# Shaping a minibinder for a SWIM-type domain protein

The starting design is an 89-residue minibinder that rests two of its helices against a SWIM-type domain-containing protein from a Candidatus Helarchaeota archaeon. The target sequence may be a single domain of that protein.

Target: MNDELESILQQIRDEKKFTLEHLKYFVDGFNDRFWRALRNTLNNGVKKYVFKPSNRIVWIVIGNRKDYLIISNLYCNCEDFYVKVVIKKAARMCYHLLSKVLAENLNYYEKFTVEDERYDELMEEWKRY

Starting design: MKVVIDLSPFKISEAKEVKDVLKEIRPGDPQKNLDVVEKVLKLLLGFEPDLTDPIDLPELFALVKLSGETFKAIEEGPGRFVYEVEPAQ

Computed backbone of the complex, before any changes:
């Protein structure tokens, strides 16, 4: 399951292709979350911030009401992630996290370079929710 | 720059329906083009082709990025759709 997802993501990264088999995998596994995630990604909803000179990386996913902080492929600070993934374990990923996963592996995101001096300020804002 | 969508591995009857949906693509309308991309993907899932089929779906995603460009649709054969970006003014 986790191994299968990572294998699929590796194929996408290595081949730079998203095949019908991959599409079916995501639709079968994530259903409506996949479609919401894909639409968000294709609508430029995923941002990669690179902080200089430290080279720290932060991923932000644009939501309907606010921006969401993503930590690796493991954590999103949205309510859906906390309630359905962490507490209830009813879903594998929230659509924000899935959107970031798709964006990173399809190389379909906006990149921003920001000075390290702004890191604490921006992280305080992103963590607020 | 060209965007090529090659659906020739699929049954010809399903390719006609995809062709009709692709005609809805509009320059300058990214939300419409997103709707078109989603419709095409859903149609492709309904064909039940060999899931290892080599179709390059990221080329389809490029149509959304081209929404701010002027482009020309060129049909080069059954199930093959080509979009050519015209030079900016």
């Amino acid at each position: 399951m986790n191994d299968e997802l990572e294998s699929i993501l590796q194929q996408i990264r290595d081949e730079k292709k998203f095949t019908l088999e991959h599409l079916k995998y995501f639709v079968d596994g994530f259903n409506d979350r996949f479609w919401r995630a894909l639409r968000n990604t294709l609508n430029n909803g995923v941002k990669k911030y690179v902080f200089k000179p430290s080279n720290r990386i932060v991923w932000i996913v644009i939501g309907n009401r606010k921006d969401y902080l993503i930590i690796s492929n493991l954590y999103c600070n949205c309510e859906d992630f906390y309630v359905k993934v962490v507490i209830k374990k009813a879903a594998r990923m929230c659509y924000h996290l899935l959107s970031k996963v798709l964006a990173e592996n399809l190389n379909y995101y906006e990149k921003f370079t920001v000075e390290d001096e702004r890191y604490d300020e921006l992280m305080e804002e992103w963590k607020r929710y | 720059m060209k965007v090529v969508i090659d659906l020739s591995p699929f049954k010809i009857s399903e390719a006609k329906e995809v062709k009709d949906v692709l005609k809805e693509i509009r320059p300058g309308d990214p939300q419409k083009n997103l709707d078109v991309v989603e419709k095409v993907l859903k149609l492709l899932l309904g064909f039940e082709p060999d899931l290892t089929d080599p179709i390059d779906l990221p080329e389809l995603f490029a149509l959304v990025k081209l929404s701010g460009e002027t482009f020309k649709a060129i049909e080069e054969g059954p199930g093959r759709f080509v979009y050519e970006v015209e030079p900016a003014q």

All the structures and binding effects here are computed, and none has been measured.

The binder's second helix lies along a helical face of the target that includes Leu23, Trp35, Arg39 and Leu42. Its third helix reaches the target's loop around Phe18 and the region of Leu106 and Tyr108. Each mutant is compared with the baseline, the best design so far.

## Leu57→Met

What happens if Leu57, in the binder's third helix, becomes methionine? The predicted effect is strongly negative. Leucine lies against the target's Phe18, Thr19 and Leu23, with a backbone hydrogen bond to Phe18, but the mutant finds no reliable pose. Methionine is also nonpolar, so leucine's compact, branched shape probably matters.

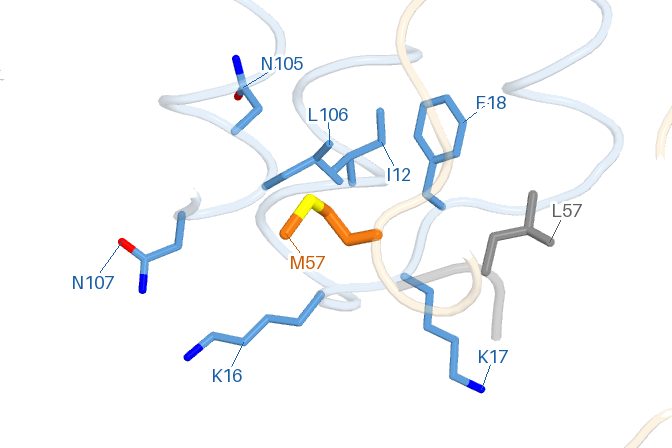
Leu57→Met laid onto the baseline pose near the target's Lys17, Phe18 and Leu106, with the old side chain gray, the new one orange and target residues blue. Each close-up shows one of several predicted models, with close polar atoms joined by dashes; the text counts only contacts that most of the models share.

## Leu41→Gln

How does glutamine fare at position 41, in the binder's second helix? It is predicted to be very harmful. Leucine nestles against the target's Leu23 and Trp35, and with glutamine the model cannot place the binder with confidence. An amide probably finds no hydrogen-bond partners in this oily patch.

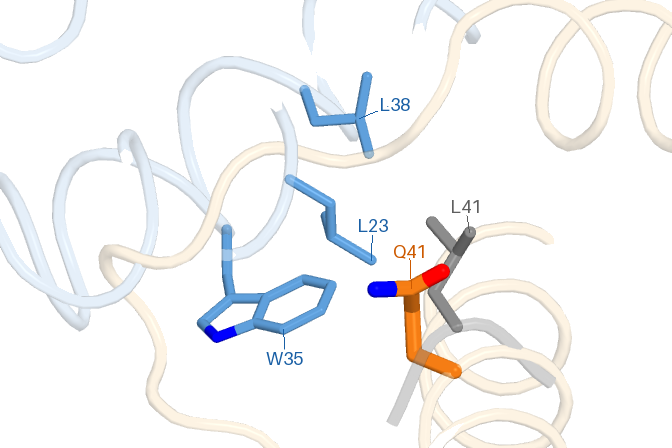
Leu41→Gln laid onto the baseline pose, with the target's Leu23, Trp35 and Leu38.

## Leu44→Lys

And lysine for Leu44, one turn along the same helix? This mutant is much less likely to bind, by the model. Leucine only grazes the target's Leu20, which hardly explains why no dependable pose remains. It may help hold the binder's own fold together.

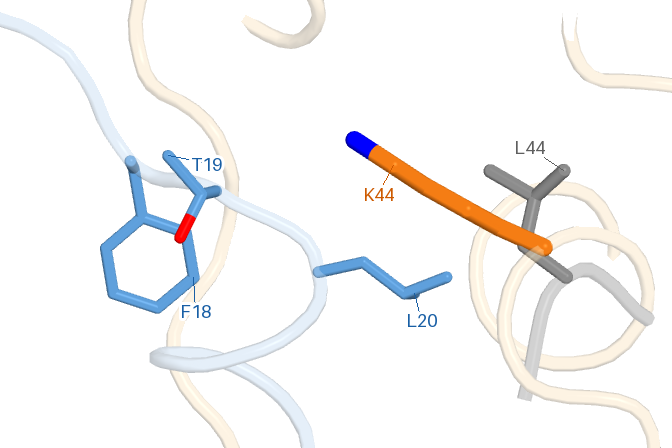
Leu44→Lys laid onto the baseline pose, with the target's Phe18, Thr19 and Leu20.

## Leu34→Ile

Does it matter if Leu34, in the binder's second helix, becomes its isomer isoleucine? The mutation is expected to help. Both side chains touch the target's Arg39, Leu42 and Asn43, while the binder's Phe61 gains a contact with the target's Tyr108. Branching closer to the backbone may seat the binder a little differently. This mutant becomes the baseline.

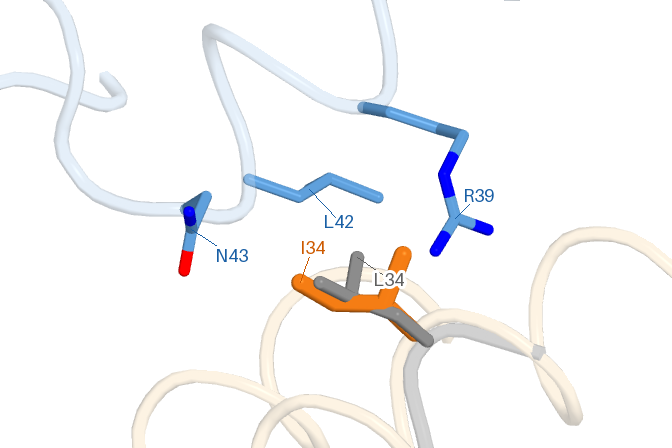
Leu34→Ile, with the target's Arg39, Leu42 and Asn43.

## Ile34→Lys

What about lysine at that same position? It is far inferior by the score. Isoleucine's packing against the target's Arg39, Leu42 and Asn43 gives way to an uncertain pose. Lysine would bring a positive charge close to that arginine, and the site appears to prefer a branched hydrocarbon.

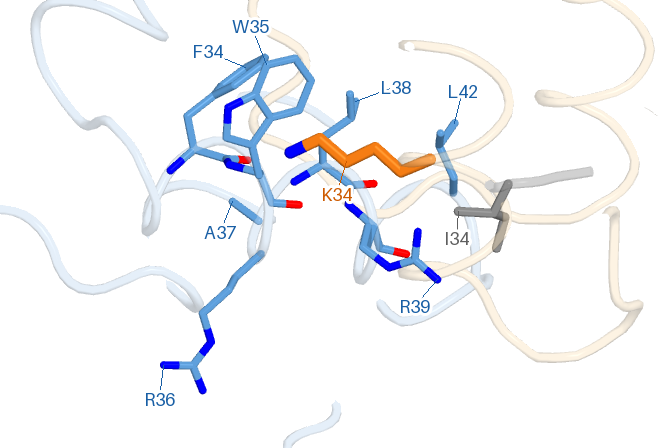
Ile34→Lys laid onto the baseline pose, with target residues including Trp35, Arg39 and Leu42.

## Glu38→Gln

Can glutamine stand in for Glu38, in the binder's second helix? The swap is expected to hurt badly. Glutamate leans on the target's Trp35 and forms a salt bridge with its Arg39, whereas the mutant has no convincing placement. Glutamine is nearly the same size and shape, which points to the missing negative charge.

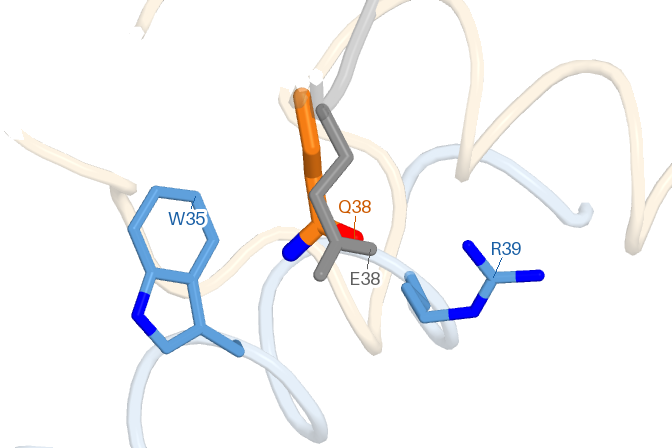
Glu38→Gln laid onto the baseline pose, with the target's Trp35 and Arg39.

## Lys65→Met

What does methionine do in place of Lys65, in the binder's third helix? The predicted effect is negative. Both residues rest on the target's Tyr108, so the contacts do not explain the drop. Lysine's charged tip may suit the aromatic ring or the surrounding water better.

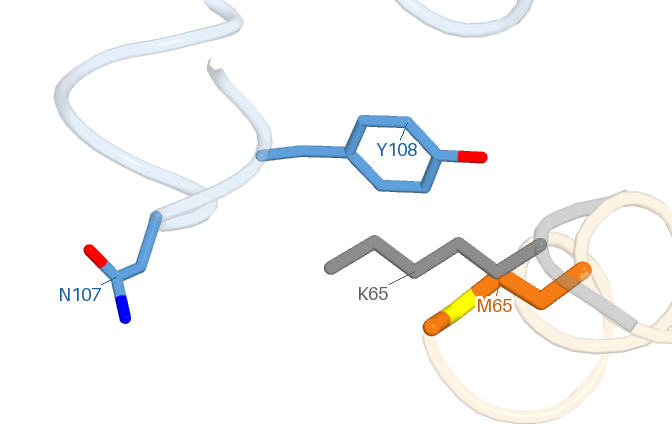
Lys65→Met, with the target's Asn107 and Tyr108.

## Phe61→Thr

Suppose Phe61, in the binder's third helix, shrinks to threonine: what follows? Binding becomes far less likely, by the model. The ring gathers the target's Phe18, Leu38, Leu42, Leu106 and Tyr108 around it, and without it the pose is unsettled. A small, partly polar side chain presumably cannot fill this hydrophobic pocket.

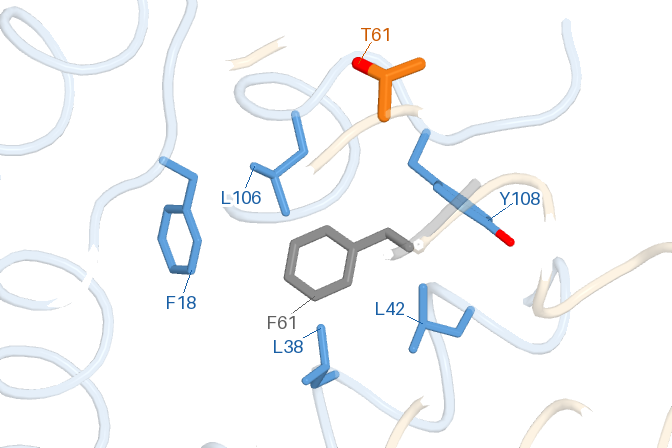
Phe61→Thr laid onto the baseline pose, with the target's Phe18, Leu38, Leu42, Leu106 and Tyr108.

## Leu57→Phe

How does the binder respond to phenylalanine at position 57? The mutation is predicted to be very harmful. In this baseline, leucine fits against the target's Phe18, Thr19, Leu20 and Leu23, while the mutant cannot be docked reliably. Taken with methionine, this suggests that the site asks for a particular shape as well as a nonpolar surface.

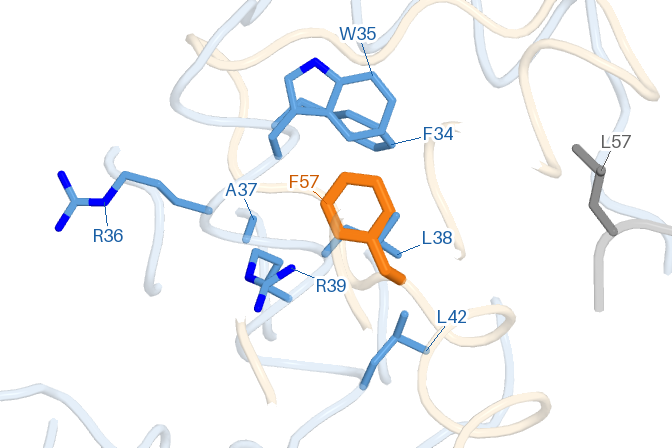
Leu57→Phe laid onto the baseline pose, with target residues including Trp35, Leu38 and Leu42.

## Glu38→Tyr

What if the binder's Glu38 becomes tyrosine? The predicted effect is heavily negative. One could imagine a ring pairing with the target's Trp35 or Arg39, both partners of the glutamate, yet no trustworthy pose emerges. Like glutamine, tyrosine cannot make the salt bridge, a likely cause in both cases.

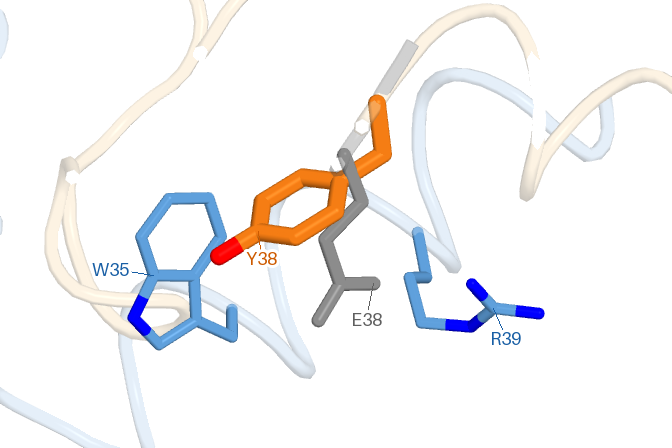
Glu38→Tyr laid onto the baseline pose, with the target's Trp35 and Arg39.

## Leu41→Phe

Where does phenylalanine at the binder's position 41 leave us? The mutant is inferior by the score. The ring keeps leucine's contacts with the target's Leu23 and Trp35 and adds the target's Leu38. The binder's Val37 now reaches the target's Leu42, but the binder's Phe61 loses touch with the target's Phe18. Nonpolar bulk seems better tolerated than glutamine, though it may disturb the neighboring packing.

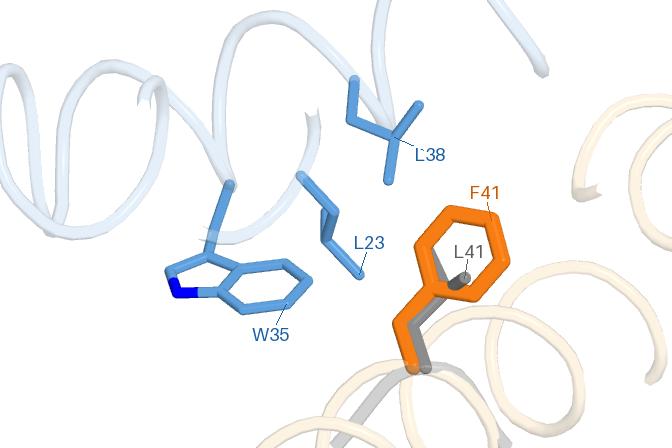
Leu41→Phe, with the target's Leu23, Trp35 and Leu38.

## Phe61→Tyr

How much difference does one hydroxyl make, when the binder's Phe61 becomes tyrosine? It is expected to hurt a great deal. Phenylalanine sits among the target's Phe18, Leu38, Leu42, Leu106 and Tyr108, but the tyrosine mutant's pose is doubtful. The pocket may have neither room nor a partner for a polar tip.

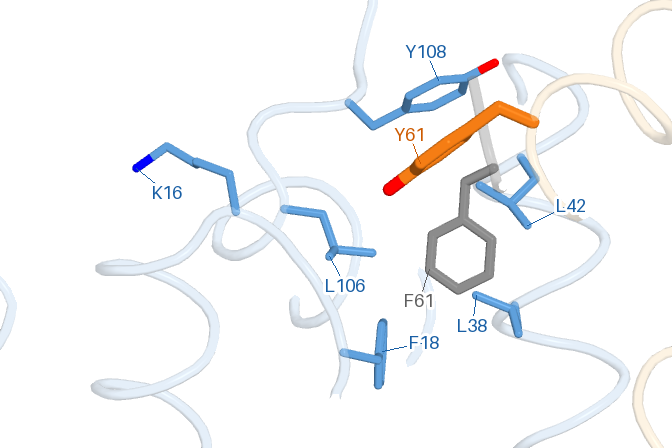
Phe61→Tyr, with target residues including Phe18, Leu38, Leu42, Leu106 and Tyr108.

## Pro58→Leu

What comes of exchanging Pro58, in the binder's third helix, for leucine? The predicted effect is positive. In the baseline, proline touches only the target's Phe18, while leucine reaches Lys17 and Leu106 as well. The binder's Asp56 also settles against the target's Lys17 and hydrogen-bonds to the backbone of Phe18, although the binder's Leu44 slips off the target's Leu20. Closer coverage of this loop plausibly explains the gain. The new baseline carries both Ile34 and Leu58.

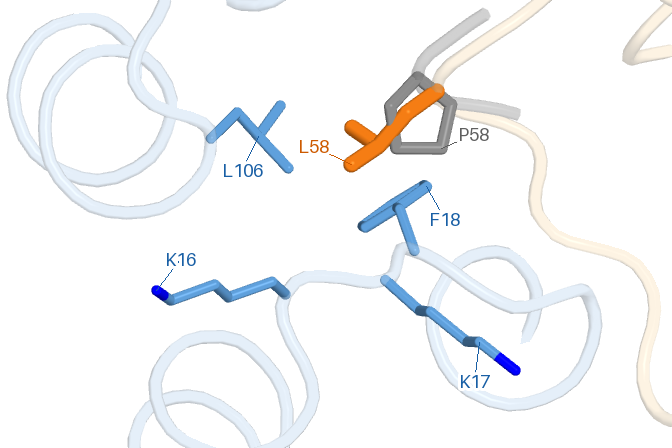
Pro58→Leu, with the target's Lys16, Lys17, Phe18 and Leu106.

## Phe61→Glu

And if the binder's Phe61 becomes glutamate? This mutant is far less likely to bind, by the model. It keeps the contact with the target's Tyr108 but loses Phe18, Leu38, Leu42 and Leu106. Burying a charge is costly, and this result, like those for threonine and tyrosine, suggests a pocket that disfavors polar groups.

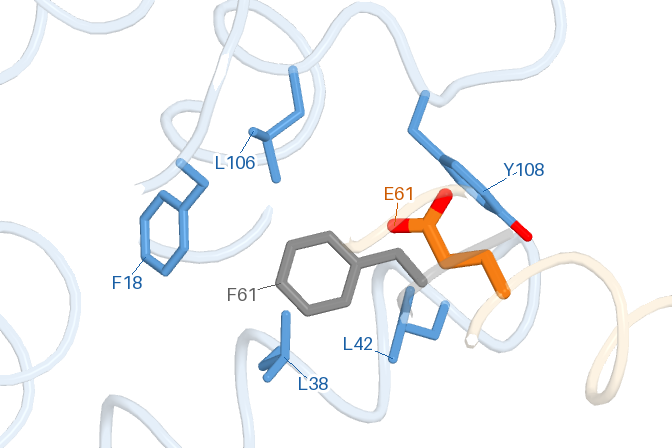
Phe61→Glu, with the target's Phe18, Leu38, Leu42, Leu106 and Tyr108.

## Ile55→Val

What is the effect of trimming Ile55, in a binder loop, to valine? It is predicted to be harmless, with no clear gain. Either residue just brushes the target's Phe18, Thr19 and Leu20, so the lost carbon probably does little at the interface. The binder's Pro54 picks up a contact with the target's Thr19, but the baseline keeps isoleucine.

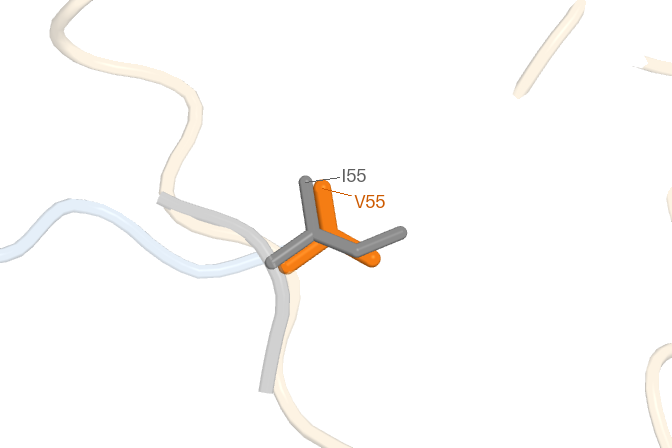
Ile55→Val, with no target residue close enough to be drawn.

## Glu38→Ile

How does isoleucine do at the binder's position 38? By the score, it is greatly inferior. A hydrocarbon might cover the target's Trp35 as glutamate does, but it offers no charge to the target's Arg39, and the model finds no secure pose. Nonpolar surface apparently cannot make up for the salt bridge.

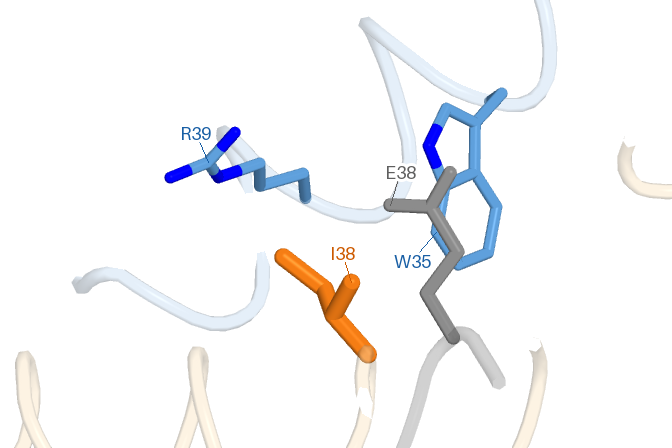
Glu38→Ile, with the target's Trp35 and Arg39.

## Gln31→Ala

What changes when Gln31, in the binder's second helix, is cut back to alanine? The predicted effect is about neutral. Glutamine hydrogen-bonds to the target's Asn43, while alanine makes no lasting contact. A bond at the edge of an interface may be worth little, since water can take its place. The baseline retains glutamine.

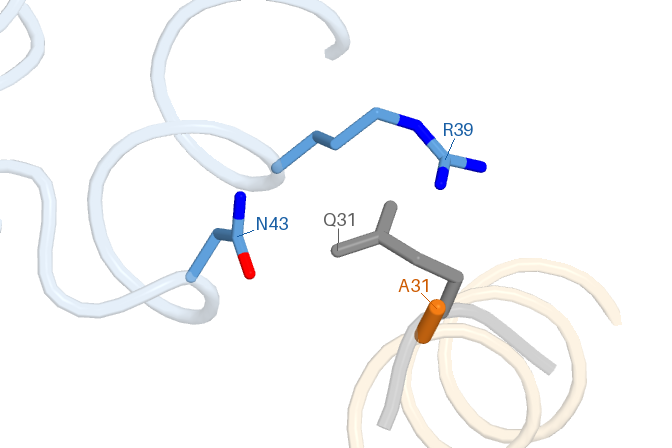
Gln31→Ala, with the target's Arg39 and Asn43.

## Glu38→Tyr alongside Leu58

Does tyrosine at position 38 behave differently now that the binder carries Leu58? It is again predicted to be very harmful. Glutamate's hold on the target's Trp35 and Arg39 is replaced by an unreliable pose, so the added packing around the target's Phe18 does not seem to compensate.

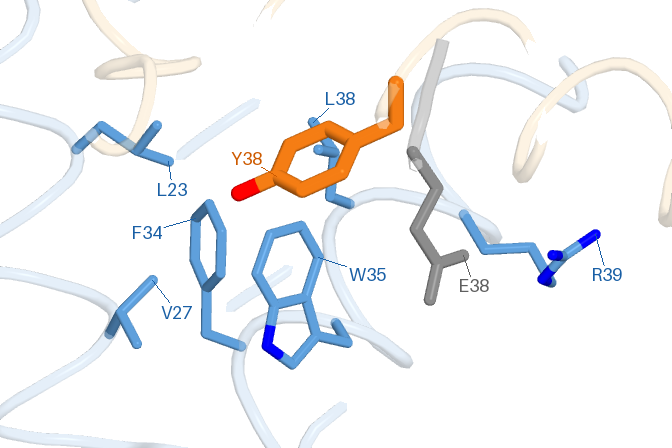
Glu38→Tyr laid onto the baseline pose, with target residues including Trp35, Leu38 and Arg39.

## Glu38→Arg

What if the charge at the binder's position 38 is reversed with arginine? The mutation is expected to hurt severely. Where glutamate lies on the target's Trp35 and pairs with its Arg39, arginine would set like charges together, and no credible pose results. Every replacement tried here removes the negative charge, the simplest explanation for their shared outcome.

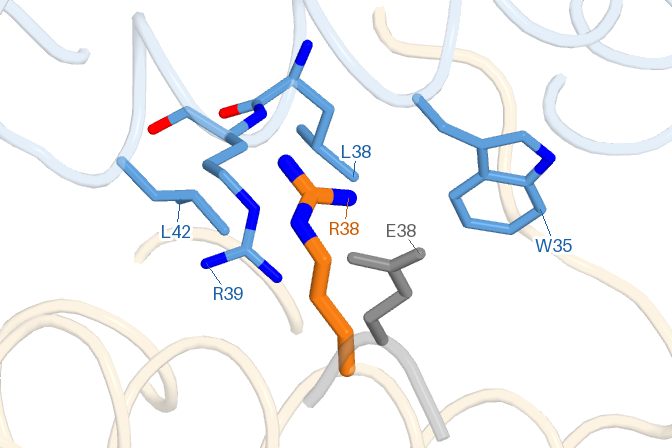
Glu38→Arg laid onto the baseline pose, with the target's Trp35, Leu38, Arg39 and Leu42.

## What this target wants from a binder

The best design overall carries Leu34→Ile and Pro58→Leu. It is far superior to the starting design by the score, and its interface is predicted with confidence.

Final design: MKVVIDLSPFKISEAKEVKDVLKEIRPGDPQKNIDVVEKVLKLLLGFEPDLTDPIDLLELFALVKLSGETFKAIEEGPGRFVYEVEPAQ

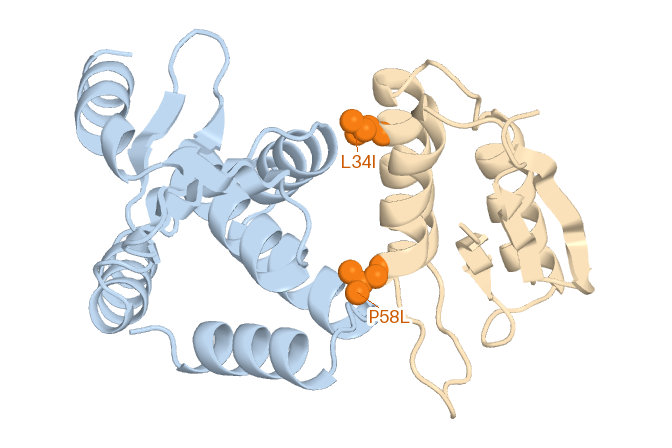
The whole final complex, with the target pale blue, the binder pale orange and the side chains that differ from the start as orange spheres.

The predictions favor a closely fitted hydrophobic center. The binder needs phenylalanine at 61 for the pocket formed by the target's Phe18, Leu38, Leu42, Leu106 and Tyr108. Leucine suits binder position 41, against the target's Leu23 and Trp35, and positions 57 and 58, beside the target's Phe18. Isoleucine is preferred at binder position 34, next to the target's Leu42.

Beside that center, the predictions favor glutamate at binder position 38, facing the target's Arg39. The binder's Asp35 pairs with the same arginine and its Leu45 adds nonpolar packing, though neither is tested by mutation. Lys65 and Leu44 are each preferred to the one alternative tried, while binder positions 31 and 55 tolerate smaller side chains.

The binder changes to avoid, by the model, are polar groups at 41 or 61, lysine at 34 or 44, loss of the negative charge at 38, methionine at 57 or 65, and aromatic bulk at 41 or 57.